Scientist: The target is bacterial 6-carboxy-5,6,7,8-tetrahydropterin synthase, and the site spans helices and neighbouring loops.

Target sequence: MYKLVITSKFSAAHRLVDYPGACARIHGHNWTVKVTVAAKDVDDNGMVVDLVELKRHIDACVDQFDHRVLNDVPPFDRLNPTSENIAKYLYDFISERIDIKVEEVQVAEVDDYAVIFSPPND

Starting nanobody: EVQLVESGGGLVQPGGSLRLSCAASGGNSRLFGVGWFRQAPGKEREFVAAIYSSFDLTAYADSVKGRFTISADNSKNTAYLQMNSLKPEDTAVYYCAKLILIGEYDWGQGTLVTVSS

Computed backbone of the complex, before any changes:
């Protein structure tokens, strides 16, 4: 089993609705997204996939959030844009758009901690 | 490449009902997030409803809330729009859409709904 990790980044603001702390005010982060994909075998050239091409597709998916207030981007106009919800959304969105199995998506709003989403019992 | 096909449109009396279907096929045809839009003659295409089934989240335009219900059957890669209590103002071509990128959608061909006595 090979696992490949692609890093993508976006800069966006958000606020957390009905939250009693400072996060209820609009504020910005430089978000880091790490997408892990898995494959059983390599091709005749010894590669799972072209990593540069895979990164291009993942960057295109992540770029929809760049330079935005996330609360204005569906579904986050109706769903709190927490790191948890962003990770699950990106997992689903990226999985629809690439032909390789997405193992997990990691989202970090700061360097100190991150949220990983992977589907249950997978 | 994903292909979206709408069906179920037609002519109906005010107060009647129709059920629209959107079947996805080809490429990666999973319907994680899907929307319905409509366009009346001489007007811009407007949002009707969306479903994000992984979040159990639905959204509706105010003009249809309480009358329309969006659902999805991911085992069939099909989304549905149940339209009840139809009004002449609901007359439009209805499109399903899957977001590809910001500003870029996969659109179906559209299905015409006419509400007229």
């Amino acid at each position: 089993m090979y696992k490949l990790v692609i890093t993508s980044k976006f800069s966006a603001a958000h606020r957390l609705v009905d939250y009693p702390g400072a996060c209820a005010r609009i504020h910005g982060h430089n978000w880091t997204v790490k997408v892990t994909v898995a494959a059983k075998d390599v091709d005749d050239n010894g590669m799972v996939v072209d990593l540069v091409e895979l990164k291009r597709h993942i960057d295109a998916c992540v770029d929809q959030f760049d330079h935005r207030v996330l609360n204005d981007v569906p579904p986050f106009d109706r769903l709190n844009p927490t790191s948890e919800n962003i990770a699950k959304y990106l997992y689903d969105f990226i999985s629809e758009r690439i032909d390789i199995k997405v193992e997990e998506v990691q989202v970090a709003e700061v360097d100190d901690y991150a949220v990983i989403f992977s589907p249950p019992n997978d | 490449e994903v292909q979206l096909v709408e069906s179920g449109g037609g002519l109906v009396q005010p107060g009647g009902s129709l059920r629209l279907s959107c079947a996805a096929s080809g490429g990666n045809s999973r319907l994680f997030g899907v929307g319905w839009f409509r366009q009346a003659p001489g007007k811009e295409r407007e949002f009707v409803a969306a479903i994000y089934s992984s979040f159990d989240l639905t959204a509706y335009a105010d003009s249809v809330k309480g009358r329309f219900t969006i659902s999805a059957d991911n085992s069939k890669n099909t989304a549905y729009l149940q339209m009840n209590s139809l009004k002449p103002e609901d007359t439009a071509v209805y499109y399903c859409a899957k977001l590809i990128l910001i500003g870029e959608y996969d659109w179906g061909q559209g299905t015409l709904v006419t509400v007229s006595s």

How should I read the outcomes?

Colleague: Every structure and binding outcome here comes from calculation, not experiment. Each variant is compared with the working design, the best so far. Numbering is sequential along each chain, without an antibody scheme.

Scientist: What does A59->Y in the binder's CDR2 loop do?

Colleague: It is predicted to stabilize the complex, and is kept. Alanine meets only target R78, whereas tyrosine's ring also reaches P74 and D77, and it hydrogen-bonds to D77. Binder T58 gains a backbone hydrogen bond to target R78.

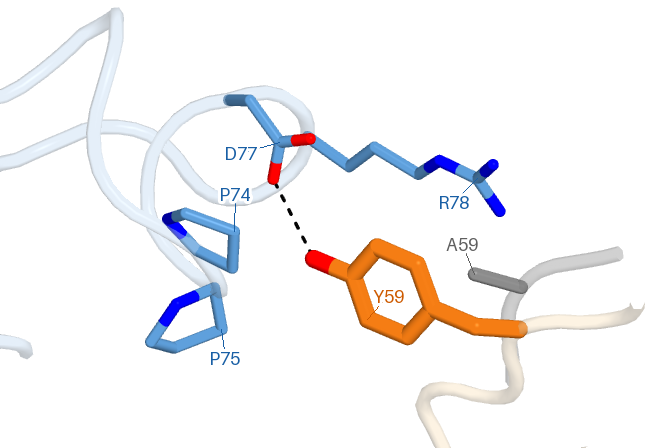
A59->Y is shown with the old side chain gray, the new one orange, and target P74, P75, D77 and R78 blue. These views use one predicted model apiece and draw its polar contacts as dashes; a bond that most other predictions lack is treated as absent in the text.

Scientist: And G33->R in CDR1 with Y59->H?

Colleague: Predicted binding is much weaker. Glycine had a backbone hydrogen bond to target E96, and tyrosine covered the D77 patch. The variant cannot be placed reliably, and neither change can be blamed alone.

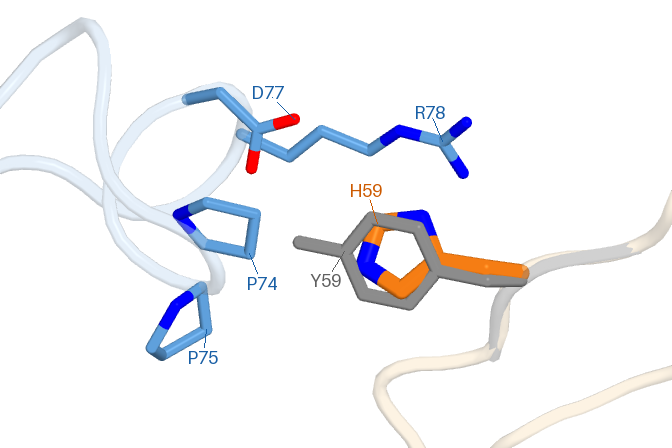
Y59->H is overlaid on the earlier pose beside target P74, D77 and R78.

Scientist: What about I100->M and L101->V in CDR3?

Colleague: Expected affinity is about the same, so neither is kept. Methionine trades a backbone hydrogen bond to target R97 for glancing contact with F93 and R97. Valine settles against target Q64, where leucine only brushed A60, C61 and F93, while binder L99 loses its packing against target F93. Gains and losses may cancel.

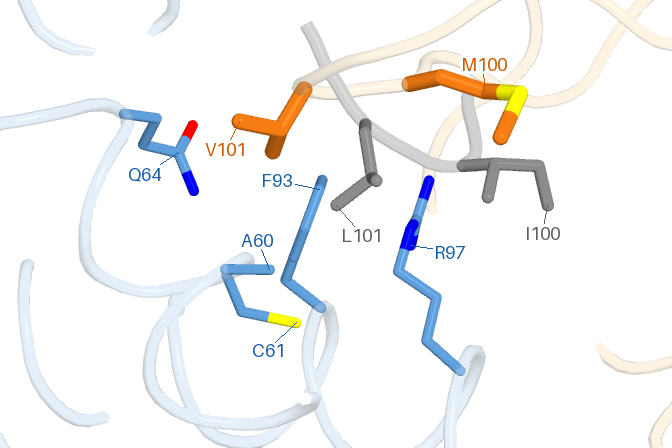
I100->M and L101->V appear with target A60, C61, Q64, F93 and R97.

Scientist: And L101->A alone?

Colleague: The calculation has no real preference, so leucine stays. Alanine grazes target Q64, F93 and R97. Leucine's contacts were also faint, so shortening it probably sacrifices little.

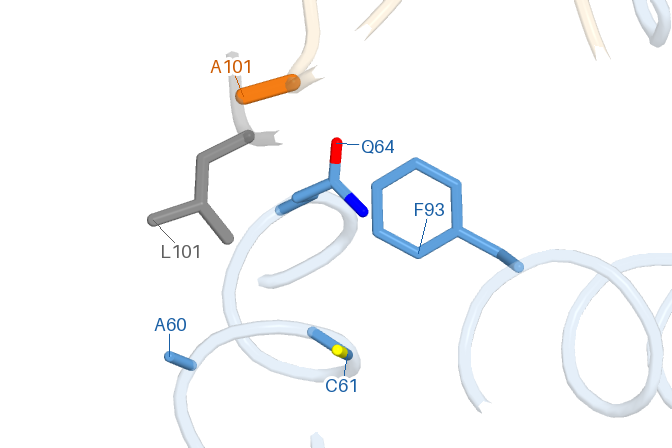
L101->A is shown near target A60, C61, Q64 and F93.

Scientist: How does L99->I in CDR3 fare?

Colleague: Predicted stability hardly moves, and the change is dropped. Leucine rested against target F93 with a backbone hydrogen bond to R97; isoleucine only skims F93 and E96. Binder I100 also loses its bond to target R97. The contacts don't explain why these losses are tolerated.

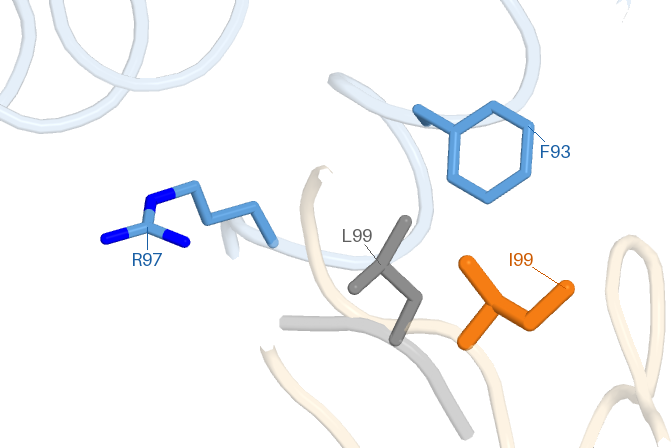
L99->I appears beside target F93 and R97.

Scientist: What happens with L57->S and Y59->A in CDR2?

Colleague: The pair is expected to reduce affinity sharply. Leucine lay against target P75 and R78, beside the tyrosine's patch. No dependable pose emerges, perhaps because two small side chains leave that surface uncovered.

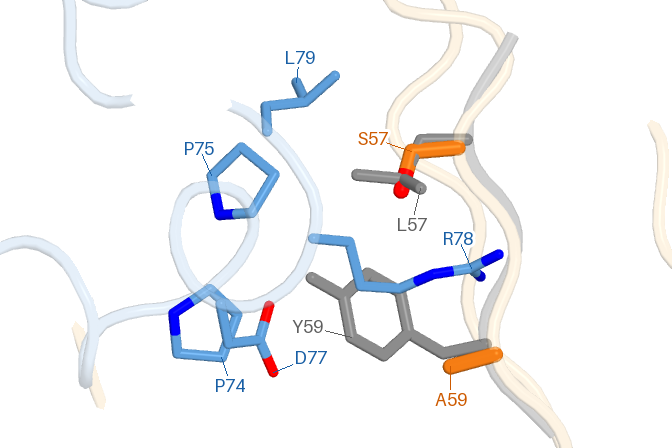
L57->S and Y59->A are shown with target P74, P75, D77, R78 and L79.

Scientist: And Y59->G?

Colleague: It is strongly disfavored by the calculation, and the binder's placement becomes uncertain. Glycine has no side chain to replace tyrosine's contacts with target P74, D77 and R78, and may loosen the backbone too.

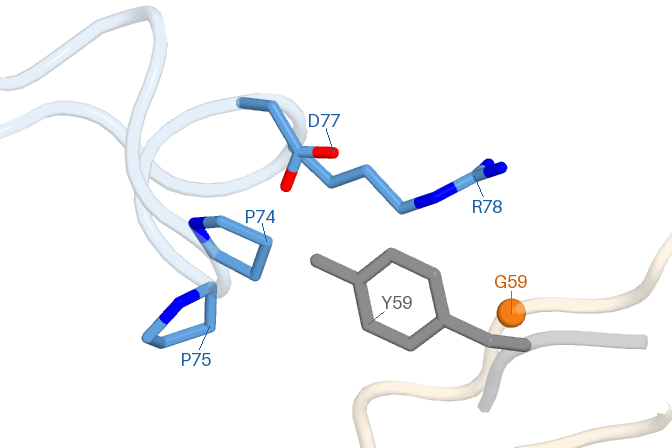
Y59->G appears near target P74, D77 and R78.

Scientist: What about Y59->S?

Colleague: Predicted binding is weaker, so tyrosine stays. Serine only brushes target R78. It has a hydroxyl, but apparently lacks the reach to bond with target D77 or cover P74.

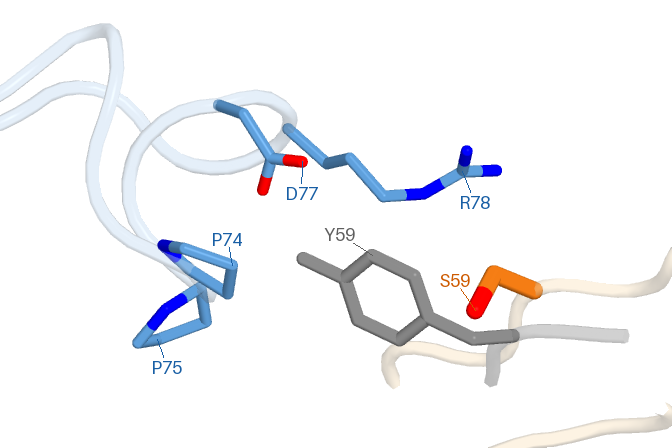
Y59->S is drawn with target P74, D77 and R78.

Scientist: How about F32->Y in CDR1 with Y105->S in CDR3?

Colleague: Together they are expected to enhance affinity, and both enter the working design. Like phenylalanine, Y32 lies against target D92 and E96, with a backbone hydrogen bond to E96. Position 105 makes no lasting contact either way.

Elsewhere, binder L101 gains a backbone hydrogen bond to target Q64 and packing with F65 and V73, while binder F55, L99 and I100 lose contacts with target N85, F93 and R97, respectively. CDR3 may be settling differently, but neither change can claim the credit alone.

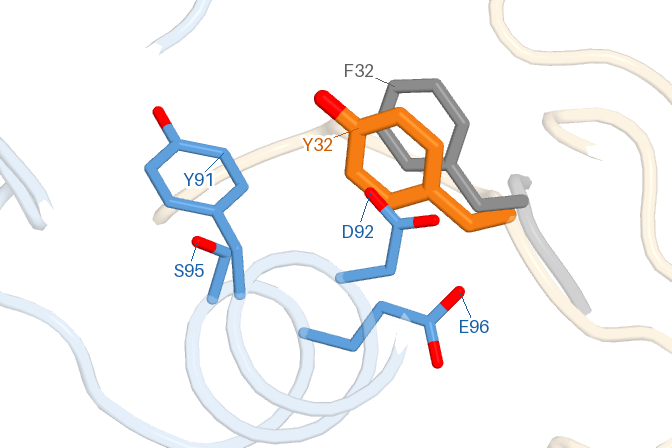
F32->Y is shown beside target Y91, D92, S95 and E96.

Scientist: What does Y52->W in CDR2 do?

Colleague: It is predicted to destabilize the complex greatly. Both rings contact target P74, P75 and Y89, and binder F55 regains target N85. However, binder L99 loses its backbone bond to target R97, and binder I102 loses its hold on target Q64. The larger ring may shift the binder at CDR3's expense.

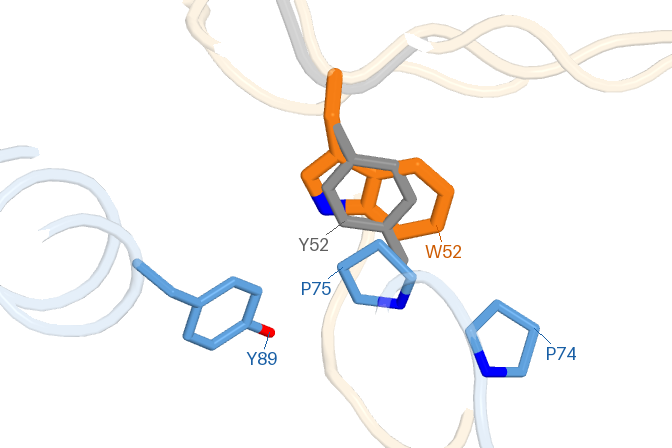
Y52->W appears with target P74, P75 and Y89.

Scientist: And R30->L in CDR1?

Colleague: Predicted binding is essentially unchanged, so arginine remains. A hydrogen bond to target Y91 gives way to packing against S95, plausibly an even trade.

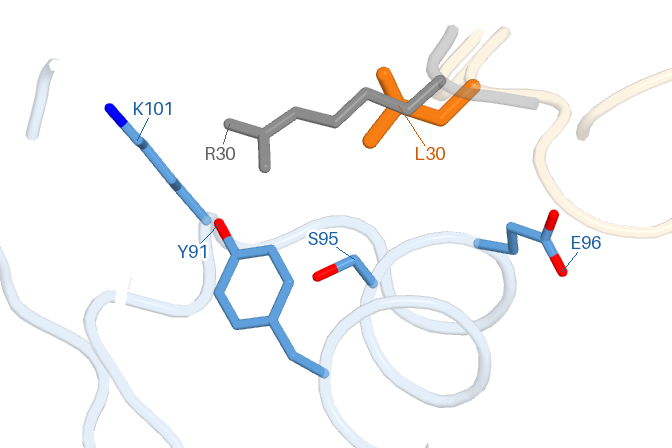
R30->L is shown near target Y91, S95, E96 and K101.

Scientist: What about Y59->A by itself?

Colleague: A large drop in affinity is expected. Tyrosine's contacts with target P74, D77 and R78 give way to an unresolved pose. The starting design did have a pose with alanine here, so the cost may depend on the other changes.

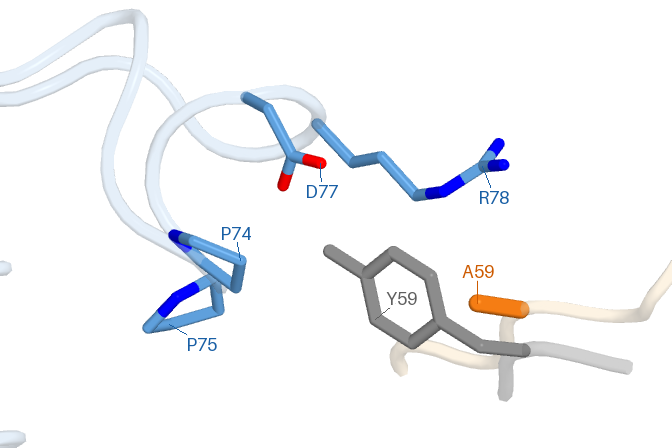
Y59->A is drawn beside target P74, D77 and R78.

Scientist: And G33->H with L101->A?

Colleague: This variant is favored by the calculation and becomes the working design. Histidine retains the backbone bond to target E96 and adds packing against Y89, D92 and F93. Alanine keeps leucine's contacts with target Q64 but gives up F65 and V73. Binder F55 regains target N85, while binder Y59 loses target P74 and binder I102 its bond to target Q64.

Histidine plausibly fills space that glycine left empty. Still, L101->A was neutral only in an earlier setting, so the contributions aren't separated.

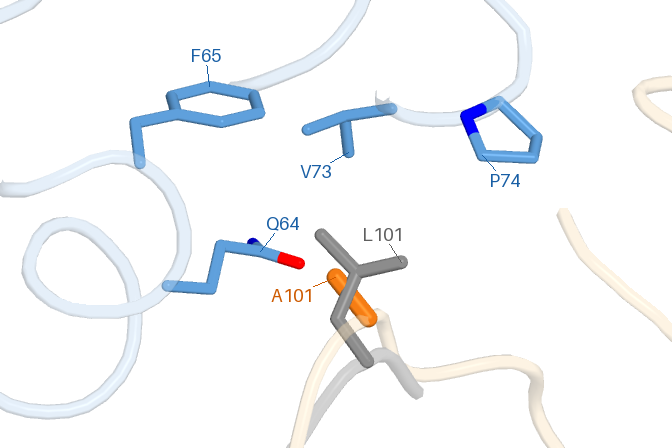
L101->A appears with target Q64, F65, V73 and P74.

Scientist: How does F55->R in CDR2 fare?

Colleague: Predicted binding is far weaker, with no trustworthy pose. Phenylalanine nestled among target L79, N85, K88 and Y89. Arginine probably suits that partly hydrophobic surface poorly and brings positive charge near the lysine.

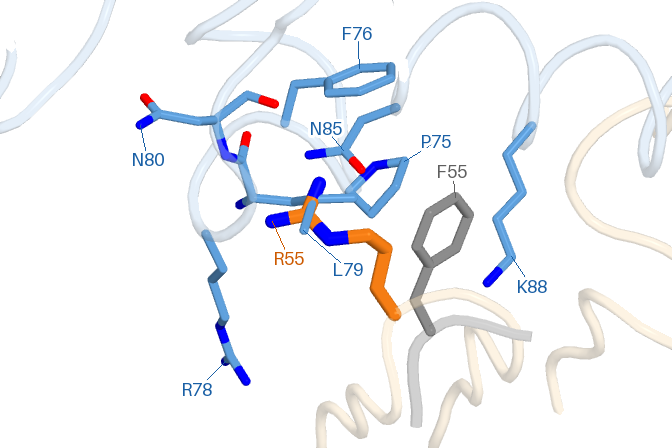
F55->R is overlaid on the earlier pose near target L79, N85 and K88.

Scientist: What about S54->R in CDR2 with L99->Q?

Colleague: The calculation heavily disfavors them. Serine hydrogen-bonded to target D92 and made a backbone bond to K88, while leucine made one to R97. The new contacts can't be assigned. Arginine might crowd its spot, or polar glutamine might unsettle CDR3.

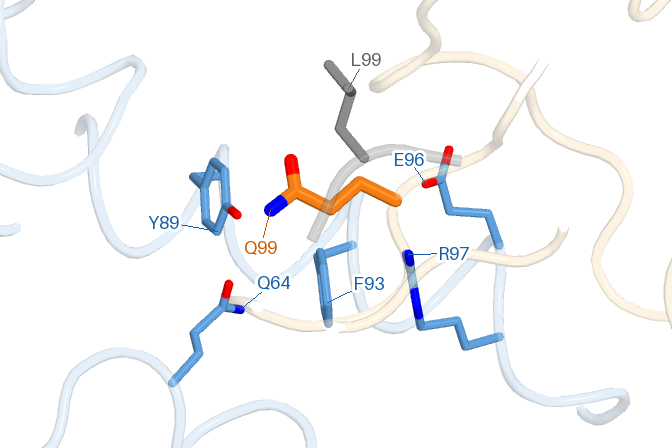
L99->Q is overlaid on the earlier pose beside target F93, E96 and R97.

Scientist: And H33->Y?

Colleague: It is expected to reduce affinity substantially. Tyrosine keeps histidine's contacts with target Y89, D92, F93 and E96, even adding a hydrogen bond to D92, but binder A101 loses its backbone bond to target Q64. The bigger ring may displace CDR3, outweighing the local gain.

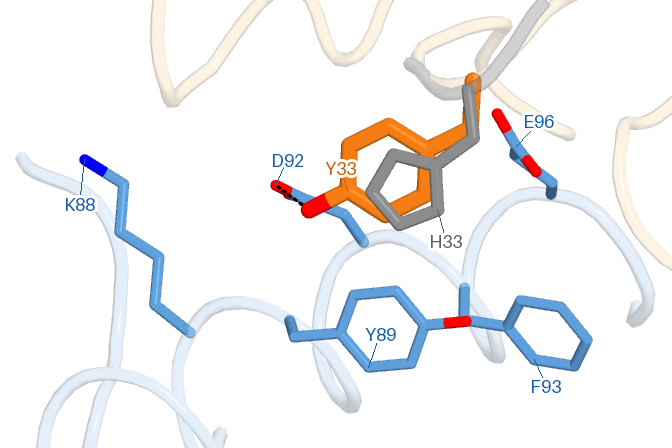
H33->Y is shown among target Y89, D92, F93 and E96.

Scientist: What do H33->F and Y52->F do together?

Colleague: They are predicted to destabilize the complex severely. F33 retains histidine's contacts, while F52 keeps target P74 and P75 but loses Y89. Binder Y59 regains target P74, but binder F55 loses target N85, and binder A101 again loses its bond to target Q64. That fits a size limit at position 33, though the missing hydroxyl at 52 could also matter.

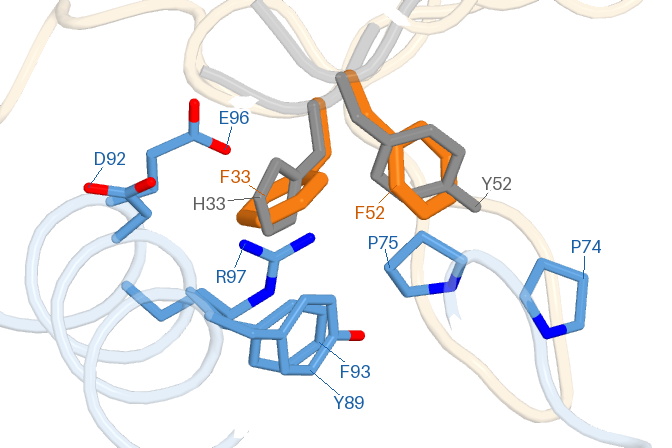
H33->F and Y52->F appear with target P74, P75, Y89, D92, F93 and E96.

Scientist: Which design is best overall?

Colleague: The one carrying A59->Y, F32->Y, Y105->S, G33->H and L101->A. Its predicted binding is much stronger than the starting design's, and its interface is modelled with confidence.

Final sequence: EVQLVESGGGLVQPGGSLRLSCAASGGNSRLYHVGWFRQAPGKEREFVAAIYSSFDLTYYADSVKGRFTISADNSKNTAYLQMNSLKPEDTAVYYCAKLIAIGESDWGQGTLVTVSS

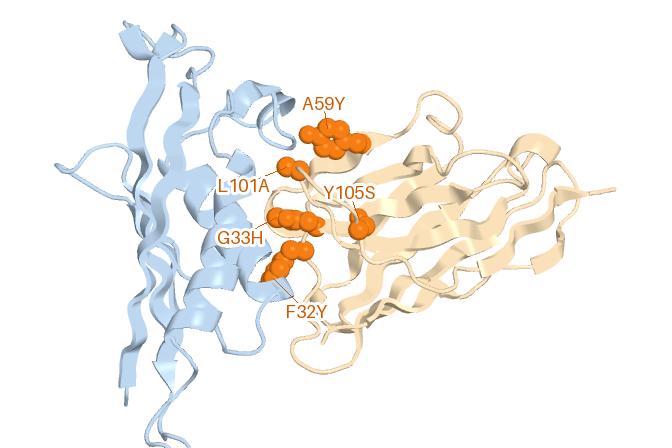
The whole final complex has the target pale blue, the binder pale orange, and side chains differing from the start as orange spheres.

Scientist: So what does this target want from a binder?

Colleague: The predictions favor an aromatic CDR2 face: tyrosine at 59 reaching target D77 and R78, tyrosine at 52 against target P74, P75 and Y89, and phenylalanine at 55 beside target L79 and K88. A small, polar serine at 54 bonds to target D92.

In CDR1, the favored design has an aromatic ring at 32 and a compact histidine at 33 against the target helix carrying D92 and E96. CDR3 supplies backbone bonds and aliphatic packing around target Q64, F93 and R97. Binder positions 99 to 101 tolerate modest nonpolar swaps, and 30 accepts leucine.

The predictions argue against small residues at binder position 59, tryptophan at 52, arginine at 55 and tyrosine at 33. Arginine at 33 or 54, phenylalanine at 33 or 52, and glutamine at 99 are suspect only from paired changes. Judge each change across the whole modelled interface, because an added contact in one loop can accompany a loss in another.